# Nanobody swaps against an SGNH domain-containing protein

The surface covered by the starting nanobody combined aromatic side chains, an exposed strand and a positively charged stretch of helix. It belonged to an SGNH domain-containing protein from Dermacoccus sp. 147Ba. All structures and binding changes here were computed, and none was measured.

Target sequence: MKSSNAKVVVWSMGGWDVYDHYVDGKVLKEQSPEYARYYRSRLEKGLAAFGPKTQVFIPKVACYDQPKFEVEGQDLALDRNDPARAKALNAIIDDFAKAHSDRVHAVDPSSWLCKDGKPIEKIDGKVVREDGVHYTSDGAKKFWAWLMPQLKSHL

Starting nanobody (VHH): QVQLVESGGGLVQAGGSLTLSCVASGRTLRGRGVGWFRQAPGKEREFVAAISGRLSITNYADSVKGRFTISRDDAKNTVYLQMNSLKPEETAVYYCAADQGDFISEYDFLYDYWGQGTQVTVSS

Predicted complex (target, then binder):
């Protein structure tokens, strides 16, 4: 992600990371230890790719609010919006940051995306996530305004 | 080991269309996430589009949304990128990449297998 220093990276996770995944023909349940080990290995791979001195900020996933999204008879919004799945993924991210506390910093956008565990649709009259997942232009401005002071405090 | 070969690149006028293909050999793409990336001369490689392995869930870079469509045909072991309303700034080498599992990502370093690329040139 963009920064004023090549030594800092913002690594945004995709909303698909809260779903069960297939690896080599085997289903890894998102809340399982097997998924956690596999997802952790992907995080380690990314950290190695950024270089040994790069400070890595990982925004945690927050209270998704995707409308009904049916694929092959399954409503994928049910899993994406499930707080237990977000909690499980964020625990993996938190554990990763703790293991690499000199380089990896988990940051939690729920502080402004959620109220009492529920999604906030608008801030200052502007929609922040148009599909309950992806930032609008206004949402992205809020995200960066919220994140930048945190980046500077770790530099 | 998965070997990926892109094809379908070439010269096209601005506003035109091209369909890129990514064909796998050695092992199947079935169940694997696949992404398309592009790199213009002197620029860093950038994300274009991705499709998940199991449910064919798609993700697109904002710059191509509505104009590009990624799809897969697992029986042909092929992933396609339909590129419509092409712009000169989309001149680049286009690469396909496959994940070990069914993850998709905007980050190129998470993909395990890469093709050698196909050139797309969009003339004004």
């Amino acid at each position: 992600m963009k920064s004023s220093n090549a030594k800092v990276v913002v690594w945004s996770m995709g909303g698909w990371d809260v779903y069960d995944h297939y690896v080599d023909g085997k289903v890894l349940k998102e809340q399982s230890p097997e998924y956690a080990r596999y997802y952790r290995s992907r995080l380690e791979k990314g950290l190695a790719a950024f270089g040994p001195k790069t400070q890595v900020f990982i925004p945690k996933v927050a209270c998704y609010d995707q409308p009904k999204f049916e694929v092959e008879g399954q409503d994928l919004a049910l899993d994406r919006n499930d707080p237990a799945r977000a909690k499980a993924l964020n625990a993996i991210i938190d554990d990763f940051a703790k293991a690499h506390s000199d380089r990896v910093h988990a940051v939690d956008p729920s502080s402004w995306l959620c109220k009492d565990g529920k999604p906030i649709e608008k801030i200052d009259g502007k929609v922040v996530r148009e599909d309950g997942v992806h930032y609008t232009s206004d949402g992205a401005k809020k995200f960066w305004a919220w994140l930048m002071p945190q980046l500077k405090s770790h530099l | 080991q998965v070997q990926l070969v892109e094809s379908g690149g070439g010269l096209v006028q601005a506003g035109g269309s091209l369909t890129l293909s990514c064909v796998a050999s050695g092992r199947t793409l079935r169940g694997r996430g696949v992404g398309w990336f592009r790199q213009a001369p002197g620029k860093e490689r950038e994300f274009v589009a991705a499709i998940s392995g199991r449910l064919s869930i798609t993700n697109y870079a904002d710059s191509v949304k509505g104009r590009f469509t990624i799809s897969r045909d697992d029986a042909k072991n092929t992933v396609y990128l339909q590129m419509n309303s092409l712009k000169p700034e989309e001149t680049a080498v286009y690469y396909c990449a496959a994940d070990q599992g069914d993850f998709i990502s905007e980050y190129d370093f998470l993909y395990d297998y890469w093709g050698q690329g196909t050139q797309v040139t969009v003339s004004s």

Numbering runs sequentially along each chain, without an antibody scheme. Each variant was built on, and compared with, the baseline: the best design up to that point.

## p.Phe103Tyr

When p.Phe103Tyr was modeled, the complex was destabilized. The binder's Phe103, in CDR3, had packed against target His21, Tyr35, Tyr38, Tyr39 and Arg42. Tyrosine kept His21 and Arg42 and hydrogen-bonded to target Asp17, but left all three tyrosines. The added hydroxyl may have drawn the ring away from its aromatic neighbors.

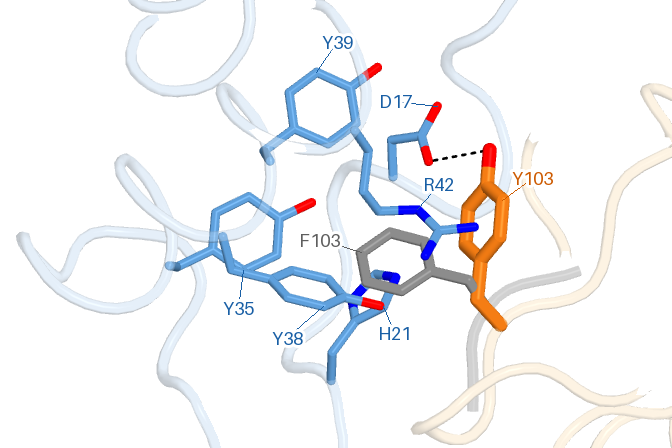
The p.Phe103Tyr swap near target Asp17, His21, Tyr38 and Arg42, with the old side chain gray, the new one orange and target residues blue. These views use one predicted model apiece and draw its polar contacts as dashes; some don't hold up in repeat predictions, and the text doesn't count them.

## p.Ile104Ser

The p.Ile104Ser swap made predicted binding no different. Ile104 in CDR3 had only grazed target Trp16, and serine found no lasting partner, so little packing was at stake. Binder Phe103 traded target Tyr35 for Trp16 and Tyr19, while binder Asp102 lost contact with His21.

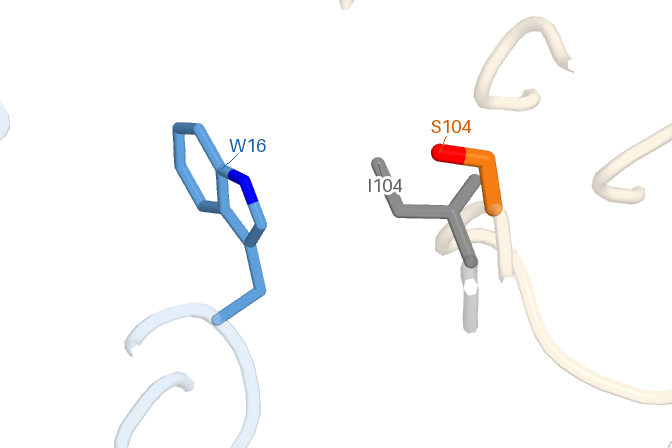
The p.Ile104Ser swap beside target Trp16.

## p.Leu55Ala, p.Ile57Leu and p.Tyr111Leu

Modeled together, p.Leu55Ala, p.Ile57Leu and p.Tyr111Leu appeared to leave binding unaffected. In CDR2, shortening Leu55 gave up packing on target Leu76. Leu57 retained isoleucine's contacts with target Trp16 and Leu76 and added Val71, possibly compensating. In CDR3, position 111 lost only a faint contact with target Lys45.

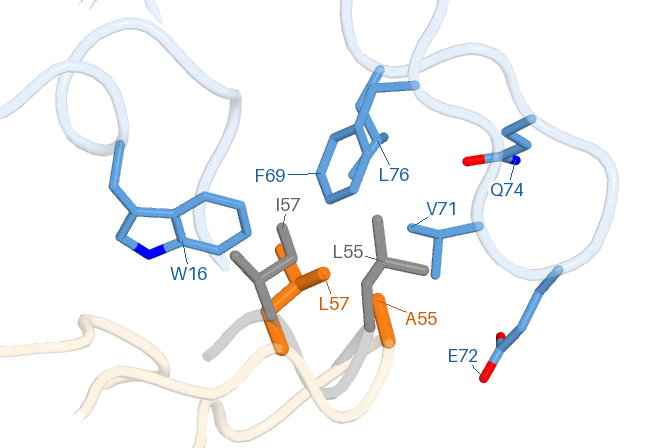
The p.Ile57Leu and p.Leu55Ala swaps near target Trp16, Val71, Glu72 and Leu76.

## p.Asn59His

Predicted binding after p.Asn59His was essentially unchanged. Neither side chain at this CDR2 position touched the target consistently, which probably explained the indifference.

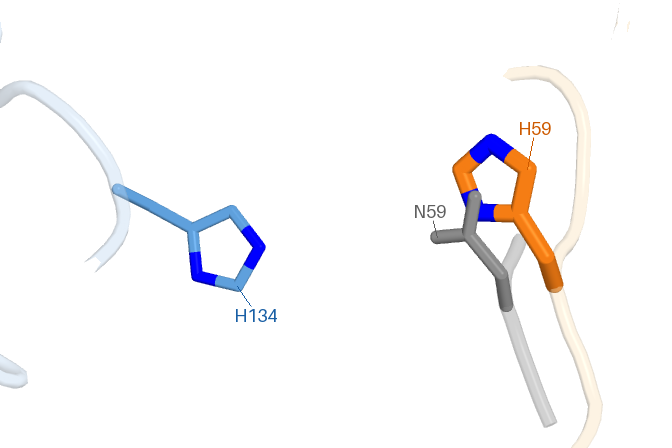
The p.Asn59His swap, shown with target His134.

## p.Phe103Ile

When p.Phe103Ile was modeled, the complex became less stable. Isoleucine still reached target His21, Tyr38 and Arg42 but lost Tyr35 and Tyr39. A branched aliphatic side chain probably covered this aromatic surface less well than a flat ring, despite a new salt bridge between binder Arg27 and target Asp24.

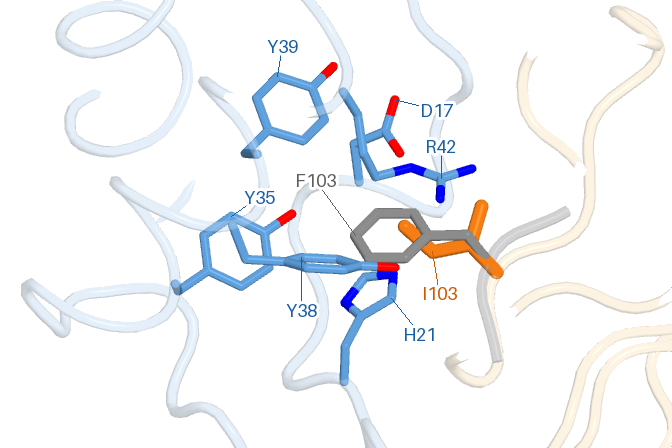
The p.Phe103Ile swap among target His21, Tyr35, Tyr38, Tyr39 and Arg42.

## p.Arg54Gln, p.Asp102Val and p.Leu110Ile

Combining p.Arg54Gln, p.Asp102Val and p.Leu110Ile made predicted binding much weaker, and the nanobody could not be placed reliably. Arg54 in CDR2 had rested on target Tyr22. In CDR3, Asp102 had hydrogen-bonded to target His21 and the Tyr22 backbone, and Leu110 had packed on Trp11 and Arg42. Valine cannot form side-chain hydrogen bonds, which may have mattered beside the target strand, but no single swap could be blamed.

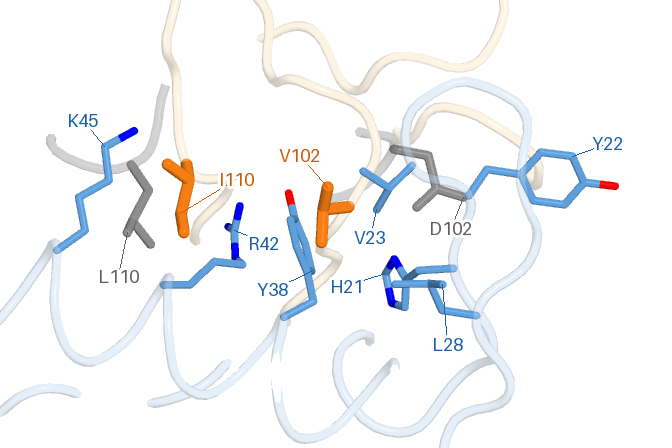
The p.Asp102Val and p.Leu110Ile swaps laid onto the baseline pose, near target His21, Tyr22 and Arg42.

## p.Leu55Asp, p.Phe103Trp and p.Asp112Asn

The model of p.Leu55Asp, p.Phe103Trp and p.Asp112Asn pointed to severely impaired binding, with no trustworthy arrangement of the complex. The swaps put a charge where Leu55 had met hydrophobic target Leu76, enlarged the ring at 103, and neutralized Asp112, the CDR3 salt-bridge partner of target Lys45. Their separate effects were unresolved.

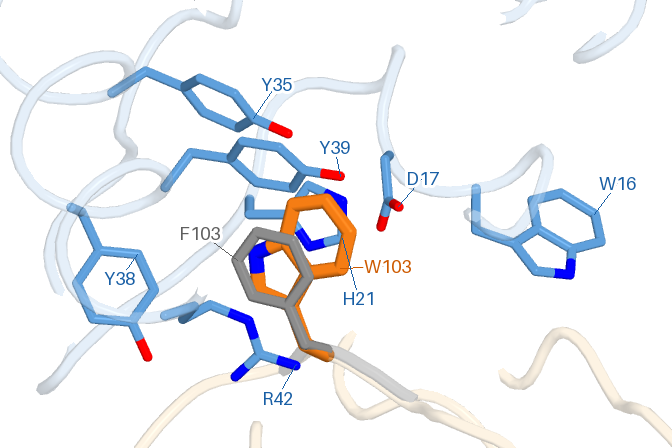
The p.Phe103Trp swap laid onto the baseline pose, near target His21, Tyr35, Tyr38 and Arg42.

## p.Leu55Arg

Binding after p.Leu55Arg was computed to be about the same. Arginine kept leucine's packing on target Leu76, reached Val71 and hydrogen-bonded to Gln74. Its long aliphatic stem could plausibly stand in for leucine, although the extra contacts brought no clear benefit.

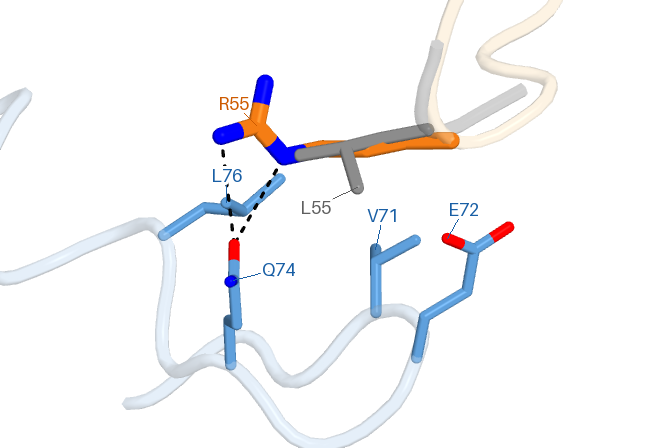
The p.Leu55Arg swap near target Val71, Glu72, Gln74 and Leu76.

## p.Gly101Asp, p.Phe109Trp and p.Asp112Gln

When p.Gly101Asp, p.Phe109Trp and p.Asp112Gln were modeled in CDR3, the complex was greatly destabilized and its geometry became uncertain. Gly101 had lain close to target Tyr22, Val23 and Tyr38, while Phe109 had fitted against Trp11, Gly46, Ala49 and Phe50. Larger side chains may have crowded either site. Glutamine at 112 also removed the charge facing target Lys45, so the cause remained open.

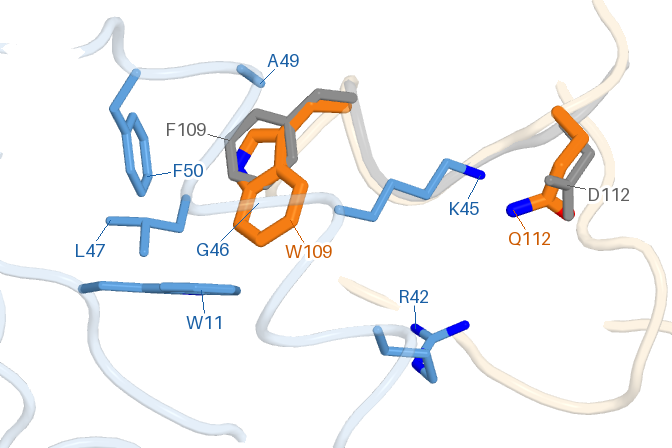
The p.Phe109Trp and p.Asp112Gln swaps laid onto the baseline pose, near target Trp11, Lys45, Ala49 and Phe50.

## p.Phe103Trp

On its own, p.Phe103Trp made no real difference to predicted binding. Tryptophan lost target Tyr38 but kept His21, Tyr35, Tyr39 and Arg42, and added a hydrogen bond to His21. It preserved more of the aromatic packing than tyrosine or isoleucine had. The earlier failure of the triple variant containing it therefore probably involved p.Leu55Asp, p.Asp112Asn or both.

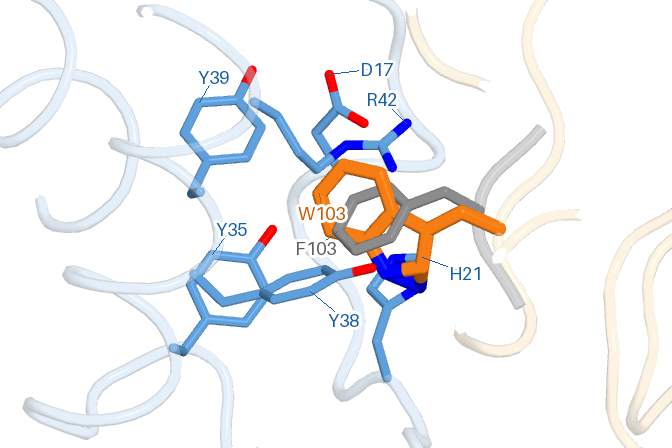
The p.Phe103Trp swap among target His21, Tyr35, Tyr38, Tyr39 and Arg42.

## p.Tyr107Ala

In the model, p.Tyr107Ala appeared to leave binding intact. Tyr107 in CDR3 had packed on target Trp11 and hydrogen-bonded to the Ser12 backbone. Alanine did neither, and binder Phe109 also lost Trp11. These contacts apparently contributed little.

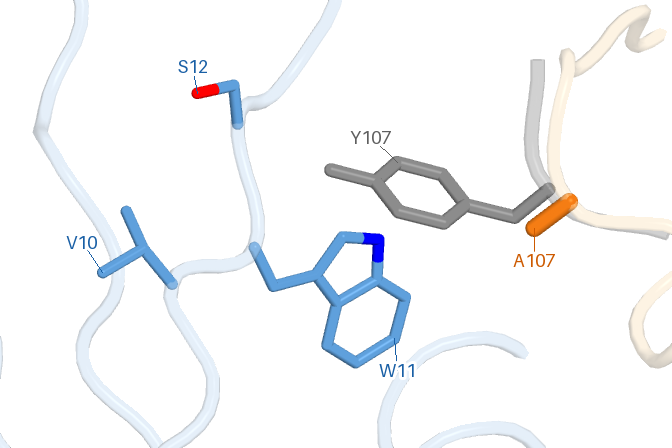
The p.Tyr107Ala swap beside target Val10, Trp11 and Ser12.

## p.Ile104Pro

Predicted binding after p.Ile104Pro was greatly improved, and this variant became the baseline. Proline had no persistent target contact, giving up even isoleucine's light touch on Trp16. Around it, binder Phe103 left target Tyr35 and Tyr38 for Trp16 and Tyr19, binder Leu55 gained Glu72, and binder Asp102 lost its hydrogen bond to His21.

Serine at 104 had shifted Phe103 similarly without benefit, so the contacts alone did not explain the gain. Proline restricts backbone rotation and may have held CDR3 in a shape suited to the target.

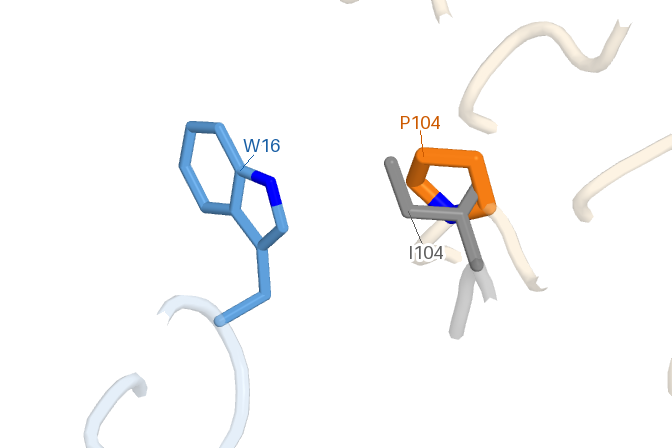
The p.Ile104Pro swap beside target Trp16.

## p.Gln100Leu

When p.Gln100Leu was modeled on the Pro104 baseline, the complex was largely unaffected. This CDR3 position traded packing on target Val23 for packing on Asp24 and kept its backbone-to-backbone hydrogen bond with Asp24. That bond needed no particular side chain, which may explain the tolerance.

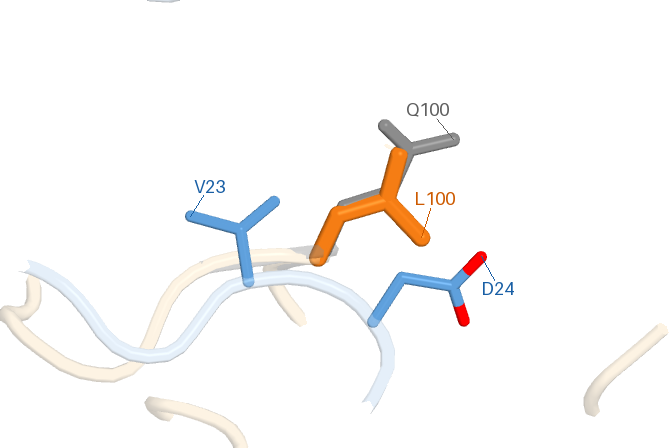
The p.Gln100Leu swap beside target Val23 and Asp24.

## p.Arg32His, p.Asp99Thr and p.Leu110Gly

Together, p.Arg32His, p.Asp99Thr and p.Leu110Gly made predicted binding weaker. Two salt bridges faded to marginal contacts: CDR1 Arg32 with target Asp24, and CDR3 Asp99 with target Arg42. Glycine at 110 replaced leucine's packing on Arg42 with a backbone hydrogen bond. Binder Arg27 and Asp112 formed substitute bridges to Asp24 and Arg42, respectively, but these apparently did not offset the combined losses.

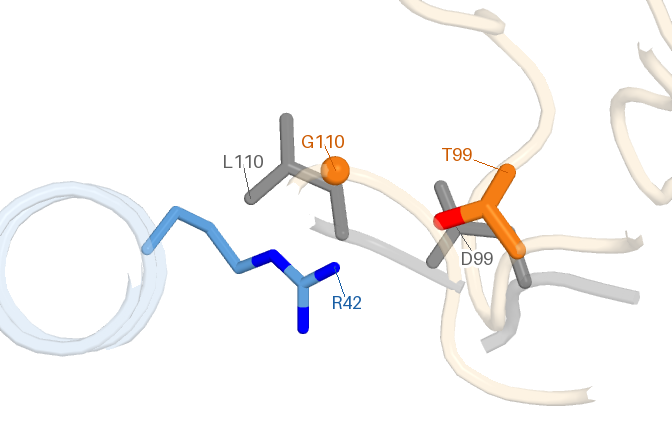
The p.Leu110Gly and p.Asp99Thr swaps around target Arg42.

## p.Leu55Ile, p.Asp102Asn and p.Tyr107Glu

Modeling p.Leu55Ile, p.Asp102Asn and p.Tyr107Glu suggested enhanced binding, and all three were carried into the new baseline. Ile55 kept target Glu72 and exchanged Leu76 for Val71, while neighboring binder Ser56 gained a backbone hydrogen bond to Glu72. Asn102 preserved aspartate's packing on target His21 and Tyr22 and its hydrogen bonds to the Tyr22 backbone. Glu107 merely brushed target Trp11, where tyrosine had packed.

A closer CDR2 fit, or one less negative charge beside the target strand, could have helped, but no variant isolated any of these swaps.

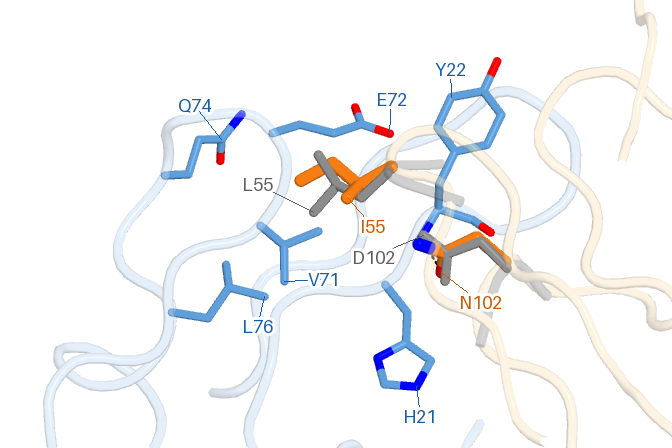
The p.Asp102Asn and p.Leu55Ile swaps near target His21, Tyr22, Val71 and Glu72.

## p.Phe103Leu

Binding after p.Phe103Leu was predicted to be sharply reduced. Leucine kept target Trp16 and His21 but lost Tyr19, and binder Gln100 lost its hold on target Val23 and Asp24. New contacts elsewhere, including a hydrogen bond from binder Glu106 to target His134, did not compensate. As with isoleucine, removing the ring seemed to cost aromatic packing, and here it may also have unsettled the loop.

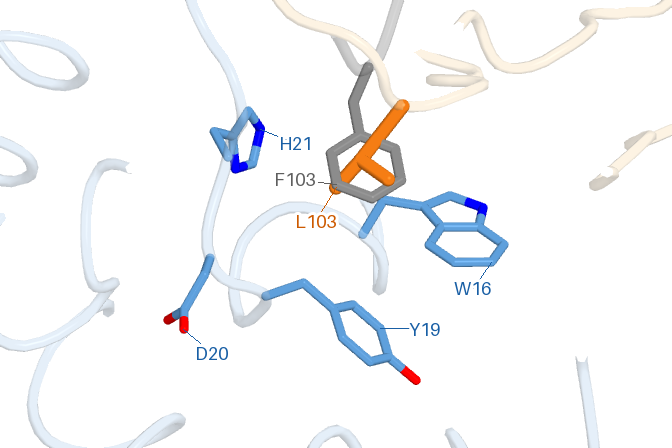
The p.Phe103Leu swap near target Trp16, Tyr19, Asp20 and His21.

## The best design

The best design carried p.Ile104Pro together with p.Leu55Ile, p.Asp102Asn and p.Tyr107Glu. Its interface was modeled with confidence, and its predicted binding was far better than the starting nanobody's.

Final sequence: QVQLVESGGGLVQAGGSLTLSCVASGRTLRGRGVGWFRQAPGKEREFVAAISGRISITNYADSVKGRFTISRDDAKNTVYLQMNSLKPEETAVYYCAADQGNFPSEEDFLYDYWGQGTQVTVSS

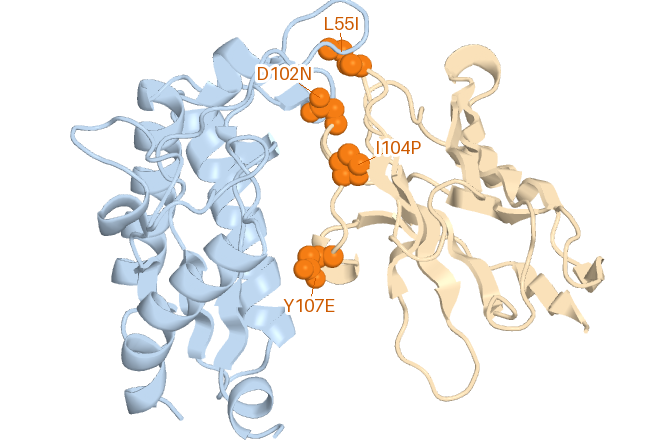
The whole final complex, with the target pale blue, the binder pale orange and side chains that differ from the start as orange spheres.

## What this target wants from a binder

The predictions favored a CDR3 with proline at 104 and phenylalanine at 103, the latter lying against target Trp16, Tyr19 and His21. Tryptophan at 103 was tolerated in the starting loop, whereas tyrosine, isoleucine and leucine each weakened predicted binding. Beside the target strand, the favored design had a small polar residue, Asn102, bonded to the Tyr22 backbone, and Gln100 against Val23 and Asp24. Binder Phe109 covered the hydrophobic patch at Trp11, Gly46, Ala49 and Phe50, and Leu110 lay on Arg42 and Lys45.

Complementary charges were also favored: binder Arg32 opposite target Asp24, Asp99 opposite Arg42, and Asp112 opposite Lys45. In CDR2, Arg54 rested on target Tyr22, and hydrophobic side chains at 55 and 57 met Val71, Glu72 and Trp16. Binder positions 59, 100, 107 and 111 tolerated the swaps tried, as did 55 apart from a failed combination containing aspartate.

The predictions argued against losing the aromatic ring at 103 or adding a hydroxyl to it. They also discouraged removing the salt bridges, placing valine at 102 and enlarging 101 or 109, although those warnings came only from combined swaps.